# Stepwise mutation of a nanobody against prefoldin subunit 4

The starting design is a 121-residue nanobody (VHH) for which no reliable placement is found on its target, probable prefoldin subunit 4 of Dictyostelium discoideum. All structures and binding effects described here are computed, not measured.

Target sequence: MSKTMIEKVDEVLETEVCAADQKMINLFGRLNNRKHELMREKKAKQEDLEKATDSQDDLFIADDDSKFKYSMGEAFLEVNKEDAESLIEKYINKLEEDIKKIDSDINDINEKHKELKVILYAKFKNSINLEE

Starting sequence: QVQLVESGGGVVQPGRSLRLSCAASGFNSDSYRAGWYRQAPGKQRELVARIYDEINSDNYADSVKGRFTISRDNSKNTMYLQMNSLKPEDTAVYYCAAMQHEDSDDYQSYWGQGTQVTVSS

Here is the predicted structure of the unmutated complex.
């Protein structure tokens, strides 16, 4: 083995970014953007969940013949207590399902980021910085 | 038939403890939202504590925070309310309540008959 082969390999590895490498770097960035979008969505759903939970408590203590306004887009419907209880519980369950799905998607992104980091840092070492 | 049965109420002196139990039967899932409510004579019913799953945190009325603890044993389908440092103001009928999924994405609330807690010297 000659010193010339070592130098040629090192020079090529240090300077070359091929199309496949660029696709992986771009994928890492797209996944990172998606992760932050999911984190914002989760925070918003958690805030809605807290508000919906408080509303459910108010419904439970209200008089049986009370009427409530339910938001449907830009309109409100007047509903009785029984229907309001069903609607808010359904909404709470949907929020919880959405949060579980978001957590699963974030975990999948984290796993993919680990895979991409292994590949890209092995090839480029200190030449790149993959920030999440 | 869905049924909630409270137990563990009684007459105690201030500063003592009681543990309420809410036994649930007839529910079609062991994953349901439940809580404790109370009504003192001449007053409106109020939230005491509500238990949630791991996604959401438990909720306590300000008047009982640090003194009461809600918990659930799913293997027994029983919800508990540990009431420490009881005060005369805690005197009330205590009810457990829960929501169950019915058919076609409908939900129904269920209430127990209540258990009396009296705190007096």
């Amino acid at each position: 083995m000659s010193k010339t082969m070592i130098e040629k390999v090192d020079e090529v590895l240090e300077t070359e970014v091929c199309a496949a490498d660029q696709k992986m770097i771009n994928l890492f960035g797209r996944l990172n953007n998606r992760k932050h979008e999911l984190m914002r969505e989760k925070k918003a759903k958690q805030e809605d969940l807290e508000k919906a939970t408080d509303s459910q408590d108010d419904l439970f203590i209200a008089d049986d013949d009370s009427k409530f306004k339910y938001s449907m887009g830009e309109a409100f419907l007047e509903v009785n207590k029984e229907d309001a209880e069903s609607l808010i519980e359904k909404y709470i369950n949907k929020l919880e399902e959405d949060i579980k799905k978001i957590d699963s998607d974030i975990n999948d992104i984290n796993e993919k980021h680990k895979e991409l980091k292994v590949i890209l840092y092995a090839k480029f070492k200190n030449s790149i910085n993959l920030e999440e | 038939q869905v049924q909630l049965v409270e137990s563990g109420g009684g007459v105690v002196q201030p500063g003592r403890s009681l543990r309420l139990s809410c036994a649930a039967s007839g529910f079609n899932s062991d994953s349901y939202r439940a809580g404790w409510y109370r009504q003192a004579p001449g007053k409106q019913r109020e939230l005491v504590a509500r238990i949630y799953d791991e996604i959401n945190s438990d909720n306590y009325a300000d008047s009982v925070k640090g003194r009461f603890t809600i918990s659930r044993d799913n293997s027994k389908n029983t919800m508990y309310l540990q009431m420490n440092s009881l005060k005369p103001e805690d005197t009330a009928v205590y009810y457990c309540a829960a929501m169950q999924h019915e058919d076609s994405d409908d939900y129904q609330s269920y209430w127990g008959q209540g258990t009396q807690v009296t705190v007096s010297s």

Residues are numbered sequentially along each chain, not by an antibody scheme. Each step mutates the parent, the best design so far.

## Step 1: E54L and H101Q

Binder Glu54 (CDR2) and His101 (CDR3) have no assignable contacts. The likely effect of mutating both is stronger predicted binding, and the variant becomes the parent. Leu54 rests against target Glu96, while Gln101 makes no lasting contact. Removing a negative charge may suit this acidic surface, although neither mutation is tested alone.

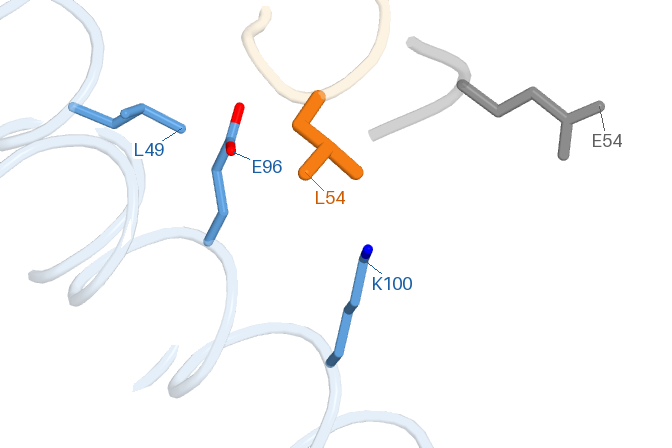
E54L near target Leu49, Glu96 and Lys100, with the parent overlaid on the new pose (old side chain gray, new orange, target blue). In every panel, a dashed line is a polar contact in that particular model; a bond that most other predictions lack is treated as absent in the text.

## Step 2: Y32N and D106I

Binder Tyr32 (CDR1) has no consistent partner, and Asp106 (CDR3) hydrogen-bonds to target Ser86. The pair is predicted to stabilize the complex and is kept. Asn32 also lacks a partner, Ile106 only grazes Ser86, and binder Arg50 loses a hydrogen bond to the target Thr53 backbone. These contacts do not explain the gain.

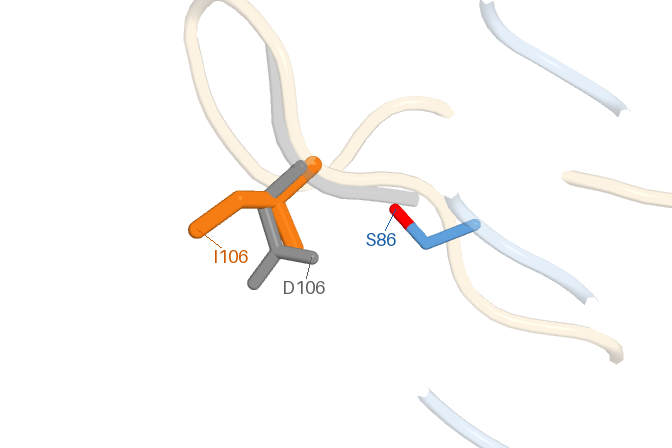
D106I beside target Ser86.

## Step 3: I55L and M99L

Binder Ile55 (CDR2) lies against target Leu49, Glu50 and Thr53, and Met99 (CDR3) against target Phe60, Glu85 and Glu89. In predicted binding, the variant is inferior to the parent and is discarded. Leu55 loses Thr53 and Leu99 loses Glu85, while binder Asp105 and Tyr107 lose packing against target Lys90. A looser CDR3 may be responsible.

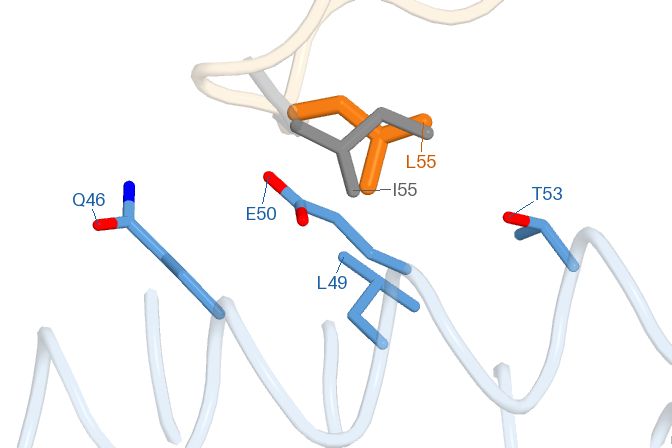
I55L with target Gln46, Leu49, Glu50 and Thr53.

## Step 4: R33M and Y52R

Binder Arg33 (CDR1) forms salt bridges with target Glu89 and Glu96 and touches Ile92. Binder Tyr52 (CDR2) contacts target Leu49 and hydrogen-bonds to Glu96. With both mutations, the complex is expected to form slightly more readily, and they are carried forward. Met33 has no stable contact, but Arg52 takes over both salt bridges and hydrogen-bonds to target Gln56. Binder Asn32 gains hydrogen bonds to target Glu89 and Asn93. Position 52 may present the positive charge somewhat better.

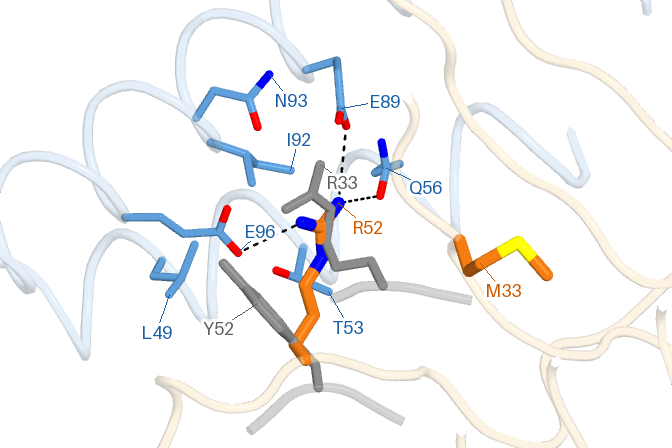
Y52R and R33M among target residues including Gln56, Glu89 and Glu96.

## Step 5: I55Y and D105L

Binder Ile55 touches target Leu49 and Glu50, and Asp105 (CDR3) forms a salt bridge with target Lys90. Predicted binding becomes neither stronger nor weaker, so the parent stays. Tyr55 meets target Gln46, while Leu105 only brushes Ser86 and Lys90. New packing by binder Arg52 and Leu54 may offset the lost charge pair.

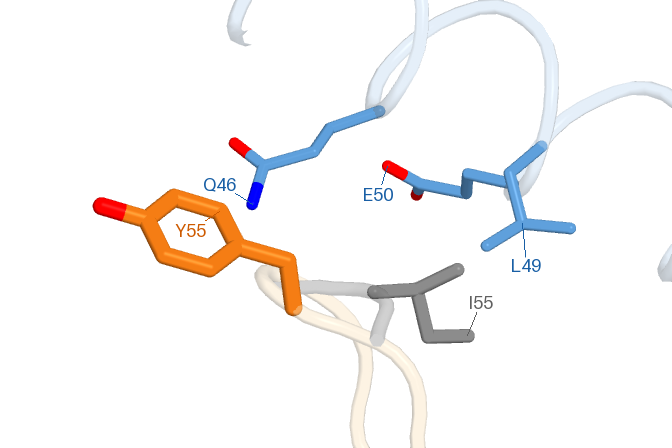
I55Y with target Gln46, Leu49 and Glu50.

## Step 6: I55L, D103N and Y107V

Binder Ile55 contacts target Leu49 and Glu50. In CDR3, Asp103 has no regular partner, while Tyr107 spans target Ser86, Glu89, Lys90 and Asn93. The mutations destabilize the modelled complex and are dropped. Leu55 adds target Thr53 and Asn103 remains unengaged, but Val107 loses Lys90 and the hydrogen bond to Asn93. Valine is plausibly too short to cover this stretch of helix, though its effect is not isolated.

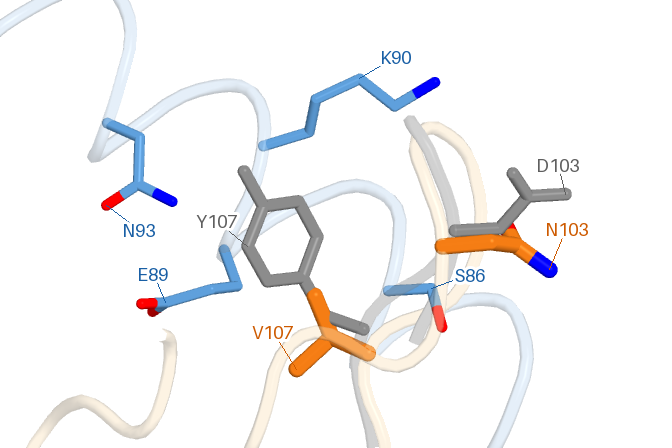
Y107V and D103N with target Ser86, Glu89, Lys90 and Asn93.

## Step 7: R50K and R52N

In CDR2, Arg50 forms salt bridges with target Asp54 and Asp57, and Arg52 with target Glu89 and Glu96. The computed binding of this variant is far inferior to that of the parent, which is retained. No dependable placement remains. The arginines probably anchor the binder on these carboxylates, but their contributions cannot be separated.

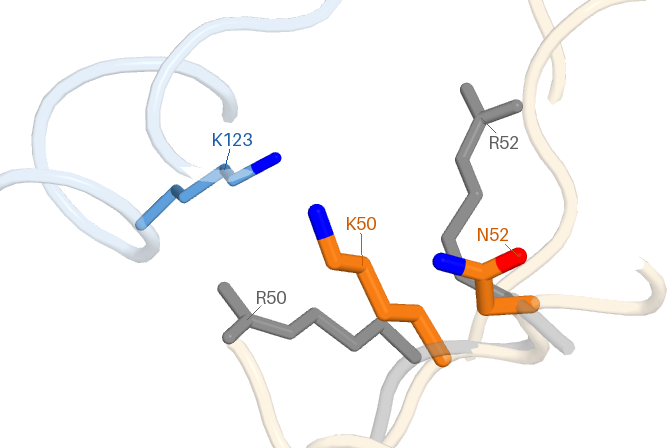
R50K and R52N with target Lys123, the parent overlaid on the new pose.

## Step 8: N32S and N56G

Binder Asn32 hydrogen-bonds to target Glu89 and Asn93. Asn56 (CDR2) bonds to target Gln46 and, through its backbone, Glu50. The mutated complex is expected to form about as readily, and the parent stays. Ser32 keeps the Glu89 bond and Gly56 the backbone bond, suggesting that the other two matter little.

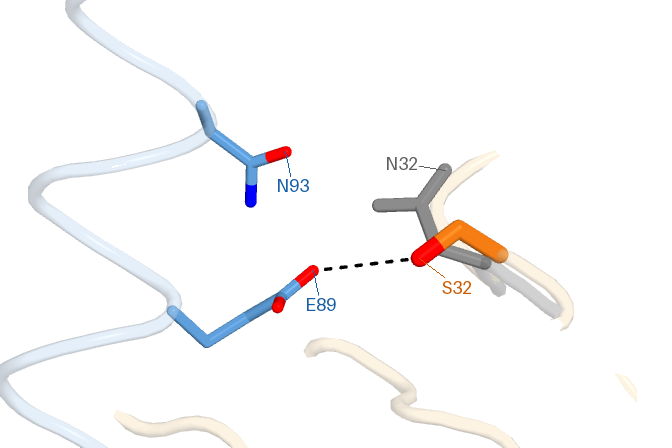
N32S with target Glu89 and Asn93.

## Step 9: I55L and I106D

Binder Ile55 sits against target Leu49 and Glu50, and Ile106 skims target Ser86. The likely effect on predicted binding is negligible, and neither mutation is kept. Leu55 holds the same partners, and Asp106 recovers its hydrogen bond to Ser86. Position 106 therefore seems not to need a hydrophobic residue.

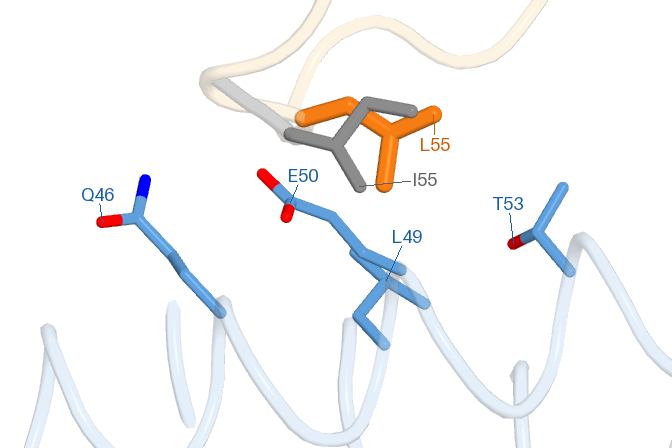
I55L beside target Gln46, Leu49, Glu50 and Thr53.

## Step 10: A34T and L54I

Binder Ala34 (CDR1) touches target Phe60, and Leu54 lies against target Glu96, Ile99 and Lys100. The pair leaves predicted stability essentially unchanged and is not adopted. Thr34 retains Phe60, while Ile54 moves to target Leu49, Glu50 and Thr53, taking the first two from binder Ile55. One set of contacts apparently substitutes for another.

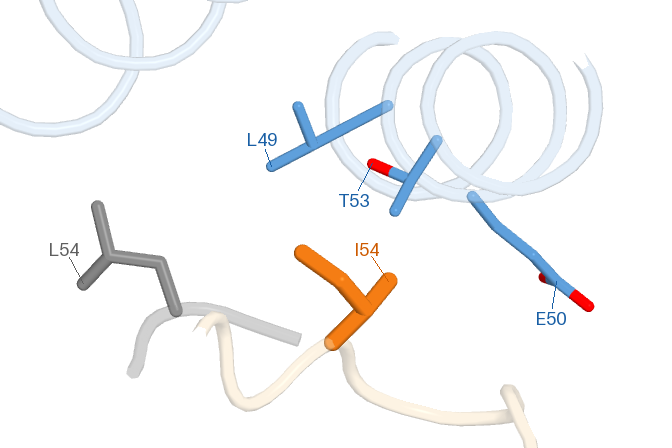
L54I with target Leu49, Glu50 and Thr53, the parent overlaid on the new pose.

## Step 11: R52M and S57H

Binder Arg52 engages target Gln56, Glu89 and Glu96, and Ser57 (CDR2) contacts target Glu50. In modelled binding, the variant is on par with the parent, which stays. However, it sits elsewhere, with Met52 against target Met24, Glu115 and Ile119, and His57 grazing target Met24 and Leu27. The tie thus does not show that Arg52 is dispensable at the original site.

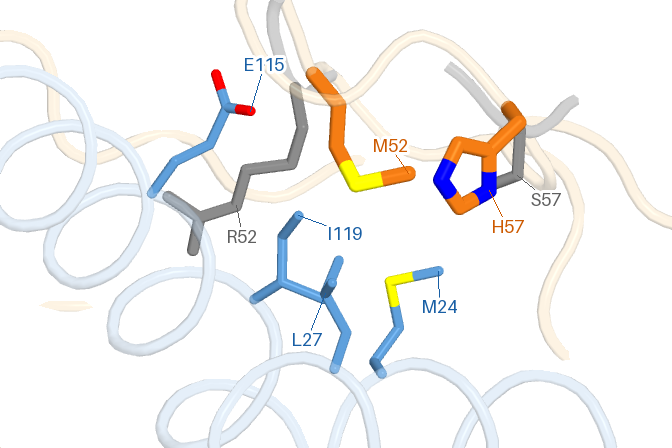
R52M and S57H with target Met24, Leu27, Glu115 and Ile119, the parent overlaid on the new pose.

## Step 12: N56G and Y107F

Binder Asn56 hydrogen-bonds to target Gln46 and Glu50, and Tyr107 to target Asn93. After mutation, the complex is predicted to form about as readily, so the parent is retained. Gly56 disengages and Phe107 loses Asn93, but the ring still covers target Ser86, Glu89 and Lys90. Together with step 6, this suggests that the ring matters more than the hydroxyl.

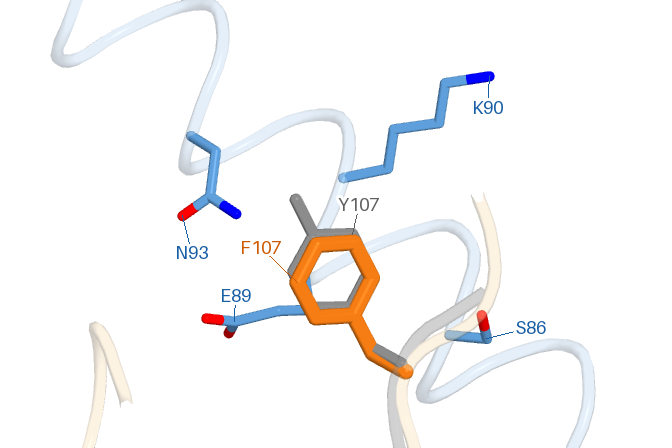
Y107F with target Ser86, Glu89, Lys90 and Asn93.

## Step 13: I55L, N56G and I106D

Binder Ile55 contacts target Leu49 and Glu50, Asn56 bonds to target Gln46 and Glu50, and Ile106 lightly touches target Ser86. Predicted binding becomes slightly stronger, and all three mutations are kept. Leu55 moves to target Glu96 and Ile99, Gly56 has no lasting partner, and Asp106 hydrogen-bonds to Ser86. Since the other two mutations are neutral together in step 9, glycine may let CDR2 rearrange around Leu55.

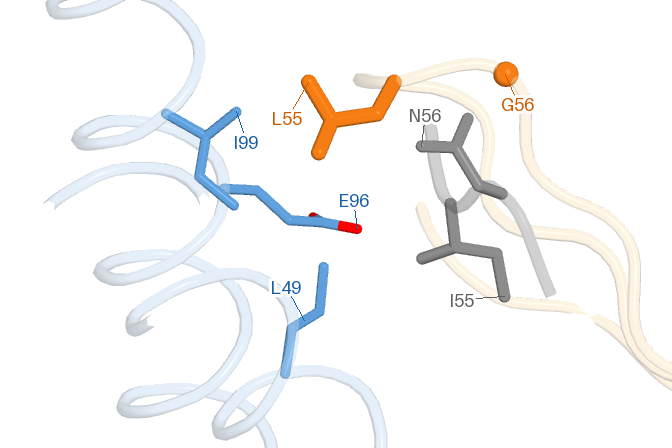
I55L and N56G with target Leu49, Glu96 and Ile99, the parent overlaid on the new pose.

## Step 14: M99L and S109L

Binder Met99 contacts target Phe60, Glu85 and Glu89, while Ser109 (CDR3) touches Phe60 and hydrogen-bonds to Glu85. The mutations leave computed stability about the same and are not kept. Leu99 again loses Glu85, but Leu109 lies against both Phe60 and Glu85, which may compensate.

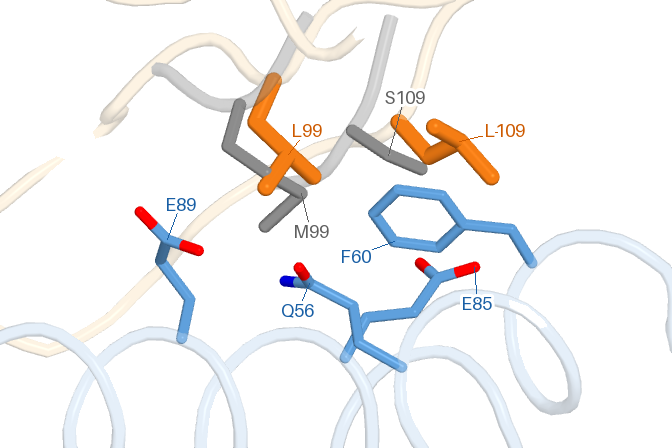
M99L and S109L with target Gln56, Phe60, Glu85 and Glu89.

## Final design

The best design comes from step 13 and carries Y32N, R33M, Y52R, E54L, I55L, N56G and H101Q, with Asp106 restored. It is predicted to bind far better than the start, with moderate confidence in the interface.

Final sequence: QVQLVESGGGVVQPGRSLRLSCAASGFNSDSNMAGWYRQAPGKQRELVARIRDLLGSDNYADSVKGRFTISRDNSKNTMYLQMNSLKPEDTAVYYCAAMQQEDSDDYQSYWGQGTQVTVSS

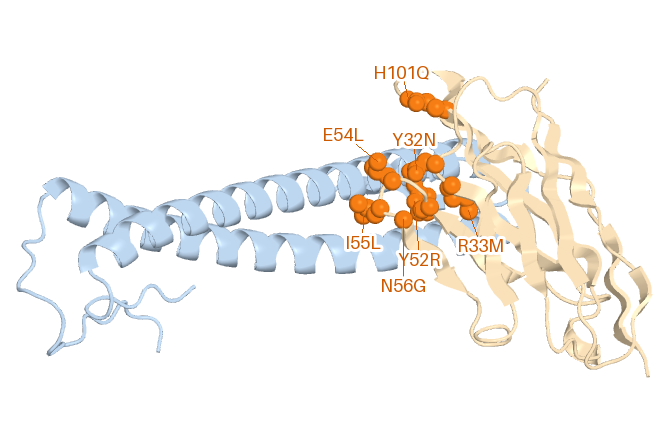
The final complex, with the target pale blue, the binder pale orange and side chains that differ from the start as orange spheres.

## What the target favors

On this acidic helical surface, the predictions favor arginines at binder positions 50 and 52, the first paired with target Asp54 and Asp57, the second with Glu89 and Glu96. They also favor aliphatic residues at binder positions 54 and 55, perhaps helped by glycine at 56, and an aromatic ring at 107. Binder Met33, Met99 and Ser109, with framework Tyr37 and Trp111, surround target Phe60. A small polar residue suits binder position 32, while 105 and 106 appear tolerant.

The changes to avoid, each tested only in combination, are replacing both arginines, shrinking Tyr107 to valine, pairing I55L with M99L in the presence of Asn56, and probably placing an acidic residue at binder position 54.